# Mutations in a nanobody modeled against an RlmN N-terminal domain-containing protein

Target sequence: MIIQKEDIKNFTLNELQEEVKNLGVEKYRATQLFDLLYKKGIEDFREMLSLPASFRGLLQENYYINKIELANLSA

Starting nanobody (VHH) sequence: DVQLVESGGGLVQPGGSLRLSCAASGDTSGINAAGWYRQAPGKQRELVATIFSGGSTNYADSVKGRFTISRDNAKNTVYLQMNSLRPEDTAVYYCNARVQISGGTREEYWGQGTLVTVSS

Folding the sequences together gives this model.
């Protein structure tokens, strides 16, 4: 069964909380990740040094970060 | 849509082994995670194992070290190798696949289940 990486930016905070639980990671790590993505604007999981290295590895293996701006600026 | 078909269940003695298979068909290109759940009589459905795109896995504590989830991309199949089976592993085992759709909503697809009975 082919299982594809997902854009980490497709998750709301609540969805991210459920996702990290399914990875075996504590729920509060989702809030930390969300802040790094949106408050700090970090675009590379390897640069998220406030997260444990094991969690950064899981993120790098299973997700990607979309760097393209949202396309809904034009109607 | 995704269709999932489980196979490989049956009656086995304690200490024995079984390999469950979950074959996926239909529009399987959007799957982001797959896994196995089980439901024993009178109990709630519980997570057994999950596998993600990079091969990362997570297991319930009750099966860790005894069960192994794996996949075969060419056969569009996910497996659960169950070793050192115990009577408490008796349950209907369900395959699950998850697809995230735009806007944050998740779709989950389930097989019909395969019965595993561990008894002497």
């Amino acid at each position: 069964m082919i299982i594809q990486k997902e854009d980490i930016k497709n998750f709301t905070l609540n969805e991210l909380q459920e996702e990290v639980k399914n990875l075996g990671v504590e729920k509060y790590r989702a809030t930390q990740l969300f802040d790094l993505l949106y408050k700090k604007g970090i675009e590379d999981f390897r640069e998220m040094l406030s997260l444990p290295a094991s969690f950064r590895g899981l993120l790098q293996e299973n997700y990607y970060i979309n760097k393209i701006e949202l396309a809904n600026l034009s109607a | 849509d995704v269709q999932l078909v489980e196979s490989g269940g049956g009656l086995v003695q304690p200490g024995g082994s079984l390999r469950l298979s979950c074959a996926a068909s239909g529009d399987t290109s959007g799957i982001n995670a797959a896994g196995w759940y089980r439901q024993a009589p009178g109990k709630q459905r519980e997570l057994v194992a999950t596998i993600f795109s990079g091969g990362s896995t997570n297991y319930a504590d009750s099966v860790k070290g005894r069960f192994t989830i794996s996949r075969d991309n060419a056969k569009n199949t996910v497996y659960l190798q169950m070793n050192s089976l115990r009577p408490e592993d008796t349950a209907v085992y369900y395959c699950n696949a998850r697809v995230q759709i735009s806007g944050g909503t998740r779709e989950e697809y389930w097989g019909q289940g395969t019965l595993v009975t561990v008894s002497s």

The target was a dual-specificity RNA methyltransferase RlmN N-terminal domain-containing protein from a marine sediment metagenome. All structures and outcomes were computed by structure prediction, and none was confirmed by experiment. Residues are numbered sequentially along each chain, not by an antibody scheme.

The site had three parts. The target's N-terminal segment, Met1 to Lys5, lay against binder Ile31 in CDR1, Ser53 in CDR2 and the framework, held partly by hydrogen bonds between backbones. A helical surface bearing target Asn22, Leu23, Glu61 and Asn62 met CDR2. An acidic region around target Glu6 and Glu19, which also included Asn10 and Phe11, faced Arg98, Gln100 and Arg106 in CDR3. All mutations were in the binder, and each design was built on and compared with the best so far, called the template.

Design 1. With Ala34 to Ser and Asn58 to Ala, predicted binding held steady. Position 34, in CDR1, only grazed target Met1 and Ile3 with either side chain. In CDR2, Asn58 had rested against target Leu23, whereas Ala58 lay against Asn22. Elsewhere, binder Ser53 gained a hydrogen bond to the backbone of target Glu61, and Gln100 lost contact with target Glu6. These small exchanges apparently made little net difference, and the starting nanobody remained the template.

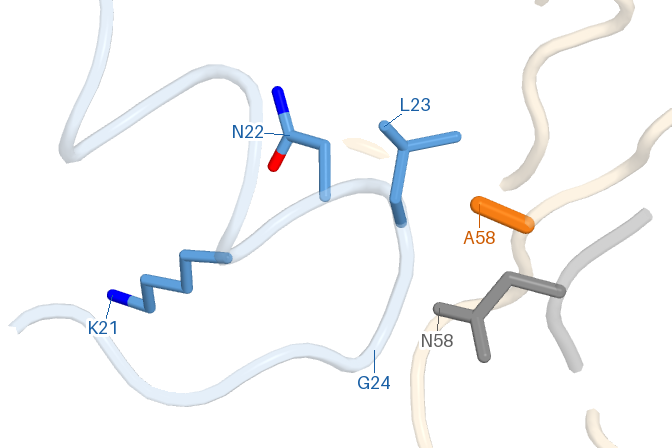
Asn58 to Ala, with the old side chain in gray, the new one in orange, and target Lys21, Asn22, Leu23 and Gly24 in blue. Each close-up shows one of several predicted models, with close polar atoms joined by dashes; the text goes by what most predictions agree on, which may be fewer bonds.

Design 2. When Ile31 to Pro and Arg106 to Tyr were modeled, the complex was destabilized. Ile31 had contacted target Met1 and shared a backbone hydrogen bond with Gln4, while Arg106 had lain against target Phe11. The variant could not be placed reliably, so its contacts were unknown. Proline restricts the backbone and lacks an amide hydrogen, which could have disturbed the pairing with Gln4, although the tyrosine may also have contributed.

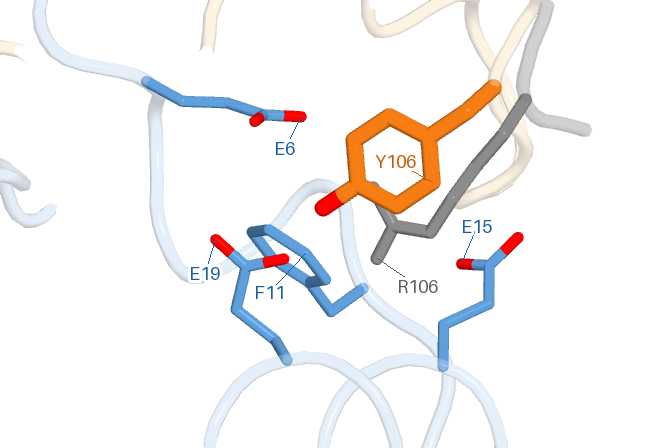
Arg106 to Tyr, overlaid on the template's pose, with target Glu6, Phe11, Glu15 and Glu19.

Design 3. According to the structural model, Gly54 to Glu with Arg98 to Lys greatly decreased binding. The backbone of Gly54, in CDR2, had hydrogen bonded to target Glu61 and Asn62, and Arg98 had formed a salt bridge with target Glu19. No dependable pose emerged. A side chain at position 54 may have strained a turn suited to glycine, and this one brought negative charge toward Glu61. Lysine kept the charge at position 98 but not arginine's reach.

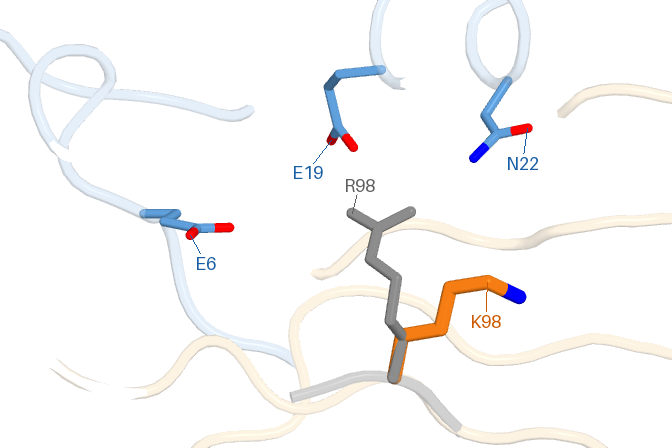
Arg98 to Lys, overlaid on the template's pose, with target Glu6, Glu19 and Asn22.

Design 4. For the binder carrying Ile31 to Trp and Gln100 to Phe, predicted association was disfavored relative to the template. Ile31 had sat against target Met1, and Gln100 against target Glu6 and Asn10. The new arrangement was uncertain. Tryptophan may have been too bulky beside the target's N-terminus, or phenylalanine poorly matched to polar neighbors.

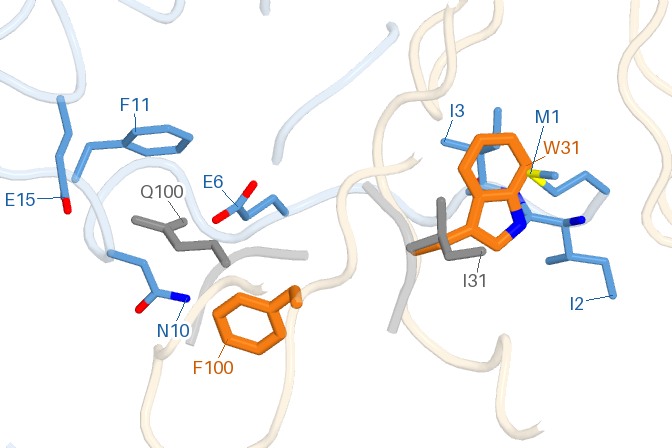
Gln100 to Phe and Ile31 to Trp, overlaid on the template's pose, with target Met1, Ile3, Glu6 and Asn10.

Design 5. With Ser53 to Ala and Asn58 to Asp, computed binding weakened. Ser53 had nestled against target Ile3, Gln4 and Lys5 and hydrogen bonded with Asn62, while Asn58 had touched target Leu23. The model gave no trustworthy contacts for the variant. Loss of the serine hydroxyl and a new charge beside a leucine were both plausible costs.

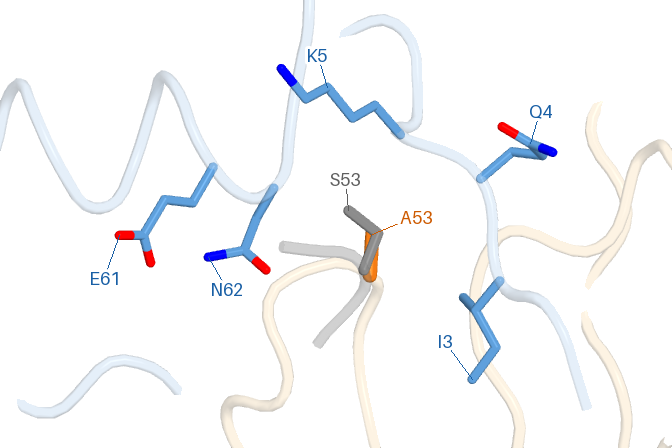
Ser53 to Ala, with target Ile3, Gln4, Lys5, Glu61 and Asn62.

Design 6. When Ser53 to Arg and Glu108 to Asp were modeled, the complex was destabilized. Glu108, in CDR3, had made no consistent contact with the target, so position 53 was the likelier cause. Arginine may not have fitted where serine sat between the target's N-terminal segment and Asn62, and it would bring positive charge near target Lys5. The pose was too uncertain to confirm this.

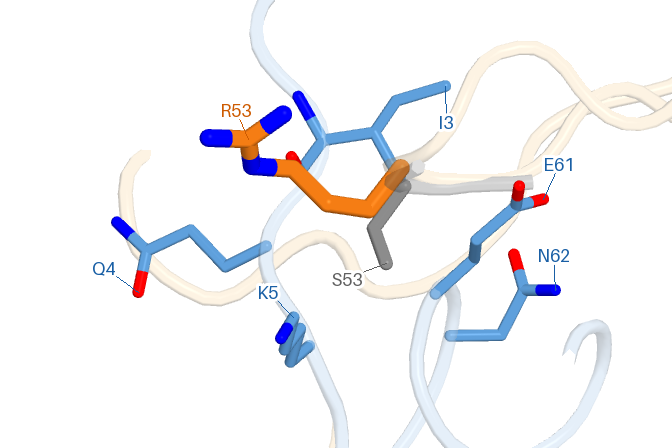
Ser53 to Arg, with target Ile3, Gln4, Lys5, Glu61 and Asn62.

Design 7. According to the structural model, Asn58 to His with Gln100 to Arg increased binding. Arg100 kept glutamine's contacts with target Glu6 and Asn10 and added salt bridges to Glu6 and Glu15. His58 lay across target Asn22, Leu23 and Gly24, where asparagine had reached only Leu23. Binder Arg106 lost its contact with target Phe11. Better charge pairing, broader packing by the histidine ring, or both could have explained the gain. This design became the template.

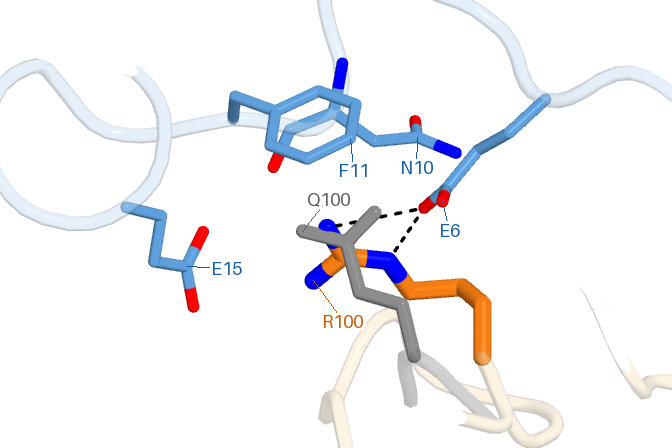
Gln100 to Arg, with target Glu6, Asn10, Phe11 and Glu15.

Design 8. For the binder carrying Phe52 to Val, modeled association was less favorable than for the template. The aromatic ring, in CDR2, had covered target Asn22, Leu23 and Asn62. Although the variant had no well-defined pose, this single mutation suggested that valine, while also hydrophobic, was too short to span that surface. Phe52 was retained.

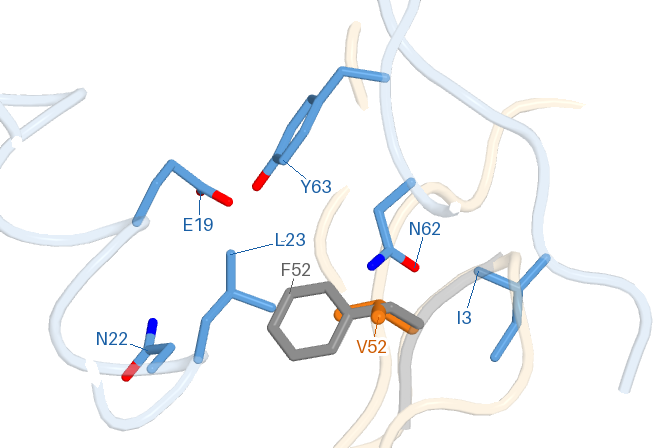
Phe52 to Val, with target residues including Asn22, Leu23, Asn62 and Tyr63.

Design 9. With Asn32 to Val and Ala33 to Gln, both in CDR1, predicted binding improved. Val32 stayed against target Glu6 but gave up asparagine's hydrogen bond to the Gln4 backbone. Ala33 had scarcely reached target Ile3, whereas the longer, polar Gln33 hydrogen bonded to target Glu19 and Asn22. The CDR3 contacts also shifted: Arg106 gained a salt bridge to target Glu6 and returned to Phe11, while Arg98 and Arg100 lost their bridges to target Glu19 and Glu15, respectively. The glutamine's bonds were a plausible source of the gain, but it was not tested alone. Both mutations entered the template.

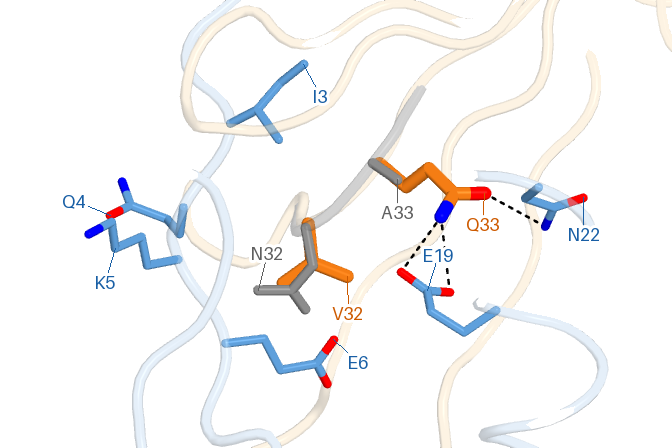
Asn32 to Val and Ala33 to Gln, with target Ile3 to Glu6, Glu19 and Asn22.

Design 10. When Ser29 to Asn and Ser53 to Ile were modeled, the complex was strongly destabilized. Ser29, in CDR1, had only brushed target Gln4, whereas Ser53 had fitted against target Ile3 to Lys5 and bonded to the Asn62 backbone. The new contacts could not be established. Designs with alanine, arginine and isoleucine at position 53 had now all lost ground, suggesting a need for a small hydroxyl side chain, though each carried another mutation.

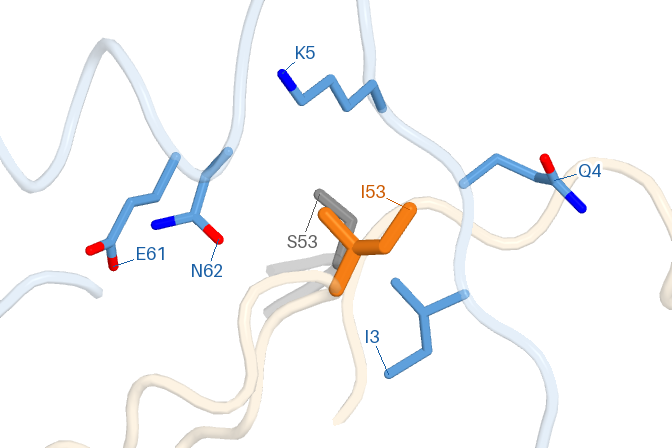
Ser53 to Ile, with target Ile3, Gln4, Lys5, Glu61 and Asn62.

Design 11. According to the structural model, Ile31 to Leu with Gly54 to His sharply decreased binding. Leu31 preserved the contacts with target Met1 and Gln4 and also reached Ile3. His54 kept the backbone hydrogen bond to target Asn62 and leaned on Glu61. Binder Ser53 exchanged its bond to the Asn62 backbone for another to the same residue. In the framework, Arg71 and Asn73 gained contacts with target Ile3 and Met1, respectively, but Thr77 lost its backbone bond to Met1. Disturbed backbone pairing may have mattered, but the contacts did not explain so large a loss.

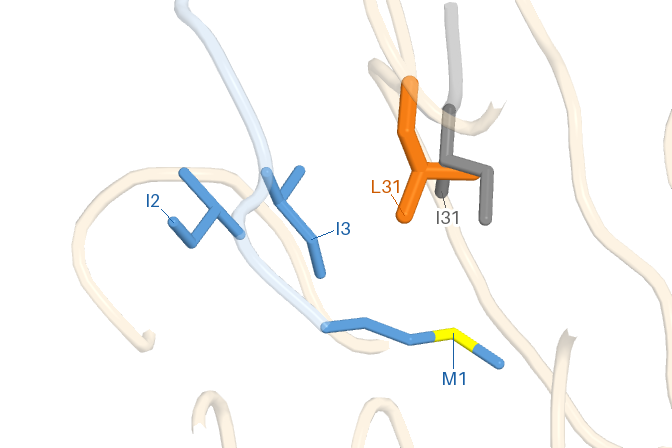
Ile31 to Leu, with target Met1, Ile2 and Ile3.

Design 12. For the binder carrying Arg106 to Leu, predicted association was strongly favored over the template. There, Arg106 had formed salt bridges with target Glu6 and Glu19 and touched Phe11. Leu106 instead hydrogen bonded through its backbone to target Glu15. Binder Thr50 gained packing against target Asn22 and a hydrogen bond to its backbone, and Arg100 gained one to the backbone of target Asn10. Because the leucine side chain made no clear contact, the benefit was probably indirect, perhaps a closer fit once fewer arginines crowded the acidic region. This design became the template.

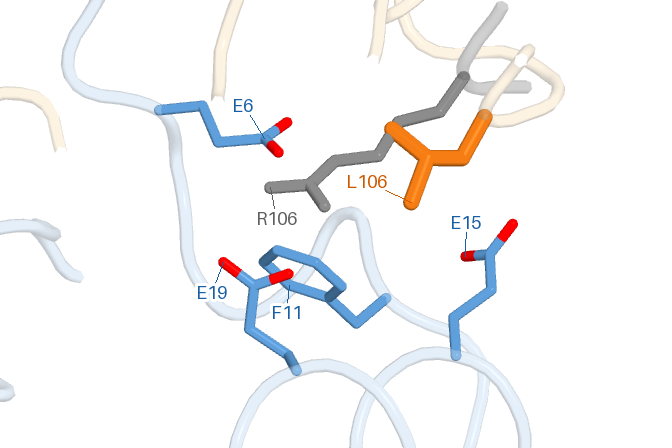
Arg106 to Leu, with target Glu6, Phe11, Glu15 and Glu19.

Design 13. With Ile31 to Leu and Arg100 to Thr, computed binding weakened markedly. In the current template, Arg100 had bridged to both target Glu6 and Glu15 and bonded to the Asn10 backbone, while Ile31 still held target Met1 and Gln4. The variant's placement was unreliable. A short, neutral threonine could not supply those salt bridges, but Leu31 had also appeared in Design 11 and may have shared in the loss.

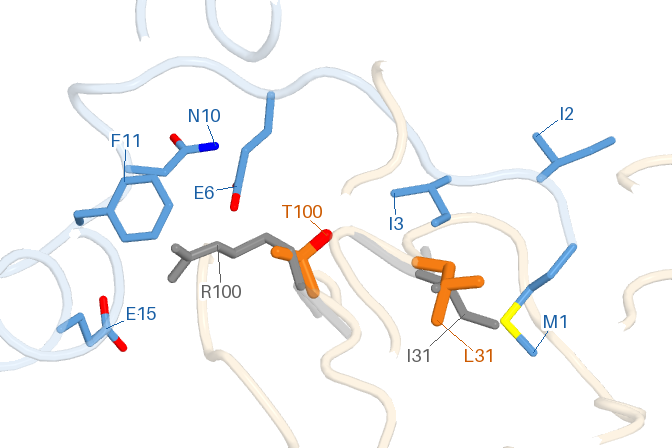
Arg100 to Thr and Ile31 to Leu, overlaid on the template's pose, with target Met1, Glu6, Asn10 and Glu15.

Design 14. When Val32 to Thr and Ser56 to Arg were modeled, the complex was greatly destabilized. Val32 had rested on target Glu6, and Ser56, in CDR2, had hydrogen bonded to target Glu61 and Asn62. The model did not settle on a pose. Although arginine complements Glu61 in charge, it may have been too long to replace serine's close-range bonds. The threonine's effect could not be separated.

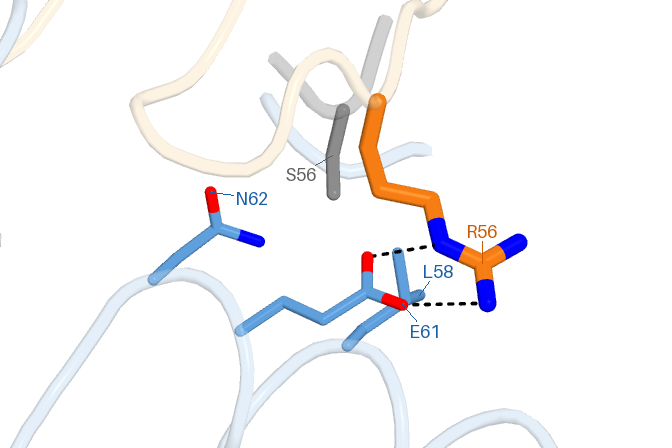
Ser56 to Arg, with target Leu58, Glu61 and Asn62.

Design 15. According to the structural model, Ile31 to Leu with Arg98 to Ile greatly decreased binding. Ile31 had retained its contacts with target Met1 and Gln4, but Arg98 by now only skirted target Glu18, Glu19 and Asn22. With no reliable pose, the contacts offered little explanation. The charge of Arg98 may still have helped at a distance, or leucine may have been poorly tolerated at position 31, since every design containing it fell far behind its template.

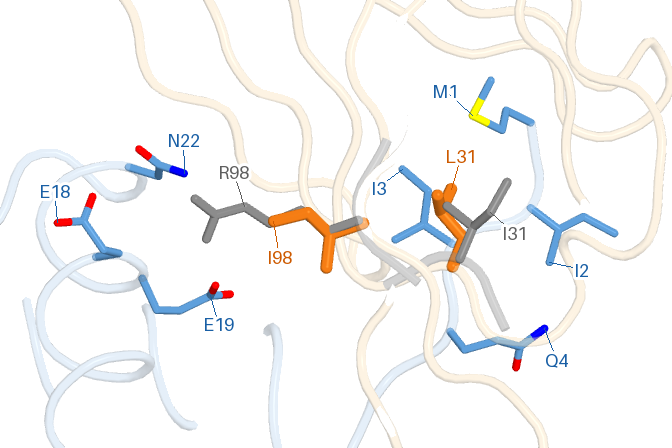
Ile31 to Leu and Arg98 to Ile, overlaid on the template's pose, with target Met1 to Gln4, Glu18, Glu19 and Asn22.

Design 16. For the binder carrying Ala34 to Pro, predicted association was strongly disfavored relative to the template. Ala34 had made only glancing contact with target Met1 and Ile3, and the variant could not be positioned with confidence. The cause was probably within the binder, where proline could have distorted the backbone supporting Ile31 to Gln33.

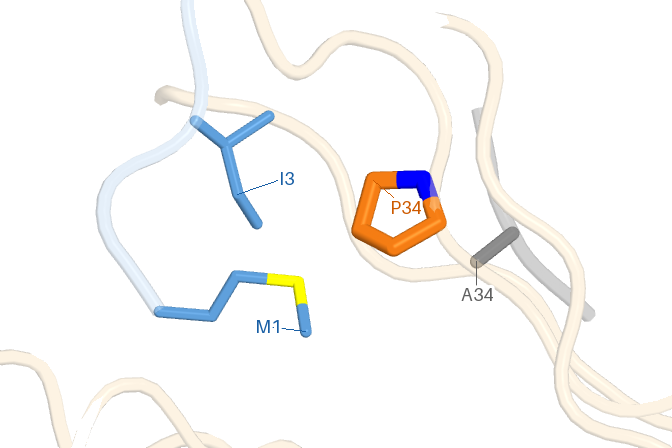
Ala34 to Pro, with target Met1 and Ile3.

Design 17. With Gln33 to Ala and Arg100 to Glu, modeled binding weakened sharply. Alanine removed the amide that had bonded to target Glu19 and Asn22, and glutamate reversed the charge that had paired with target Glu6 and Glu15. The resulting contacts were undetermined, but lost hydrogen bonds and charge repulsion could each have contributed. The template was unchanged.

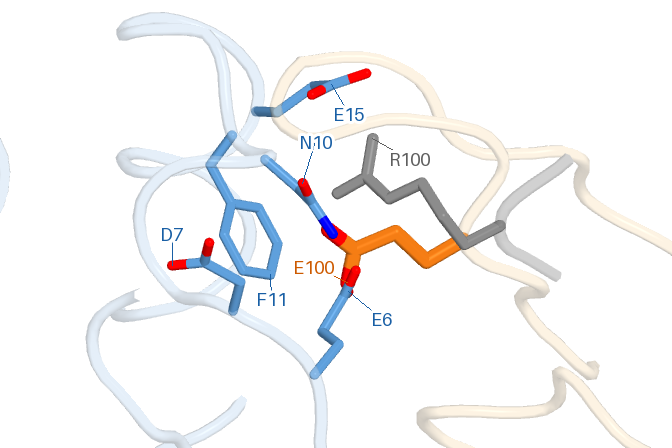
Arg100 to Glu, overlaid on the template's pose, with target Glu6, Asp7, Asn10, Phe11 and Glu15.

Design 12 was the best overall, with a confidently modeled interface and far better predicted binding than the starting nanobody. It carried Asn32 to Val, Ala33 to Gln, Asn58 to His, Gln100 to Arg and Arg106 to Leu.

Final sequence: DVQLVESGGGLVQPGGSLRLSCAASGDTSGIVQAGWYRQAPGKQRELVATIFSGGSTHYADSVKGRFTISRDNAKNTVYLQMNSLRPEDTAVYYCNARVRISGGTLEEYWGQGTLVTVSS

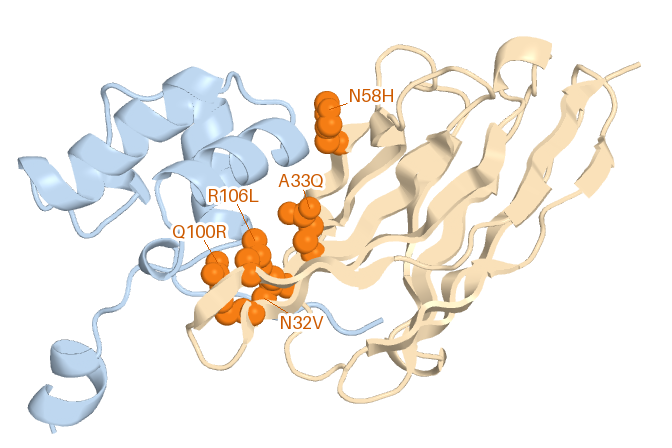
The final complex, with the target in pale blue, the binder in pale orange and the side chains that differ from the start as orange spheres.

The predictions favored a binder that held the target's N-terminal segment through backbone hydrogen bonds from Ile31 and framework Asp72 and Thr77, with Ala24, Ile31 and Val78 packed around target Met1. Against the helical surface, they favored a large aromatic residue at binder position 52, the small Ser53, Gly54 and Ser56 near target Glu61 and Asn62, and a histidine at 58 across target Asn22 to Gly24. At the acidic region, they favored a long, positive side chain at binder position 100 and a hydrogen-bonding amide at 33, beside Val32. More positive charge was not always better, since leucine outperformed a salt-bridging arginine at 106.

The predictions argued against proline at binder position 34, a small side chain at 52, replacement of Ile31, Ser53 or Arg98, bulky residues at 54 or 56, and a neutral or acidic residue at 100. Only the effects of Val52, Leu106 and Pro34 were isolated by single mutations, so the other preferences remained inferences from paired mutations and modeled contacts.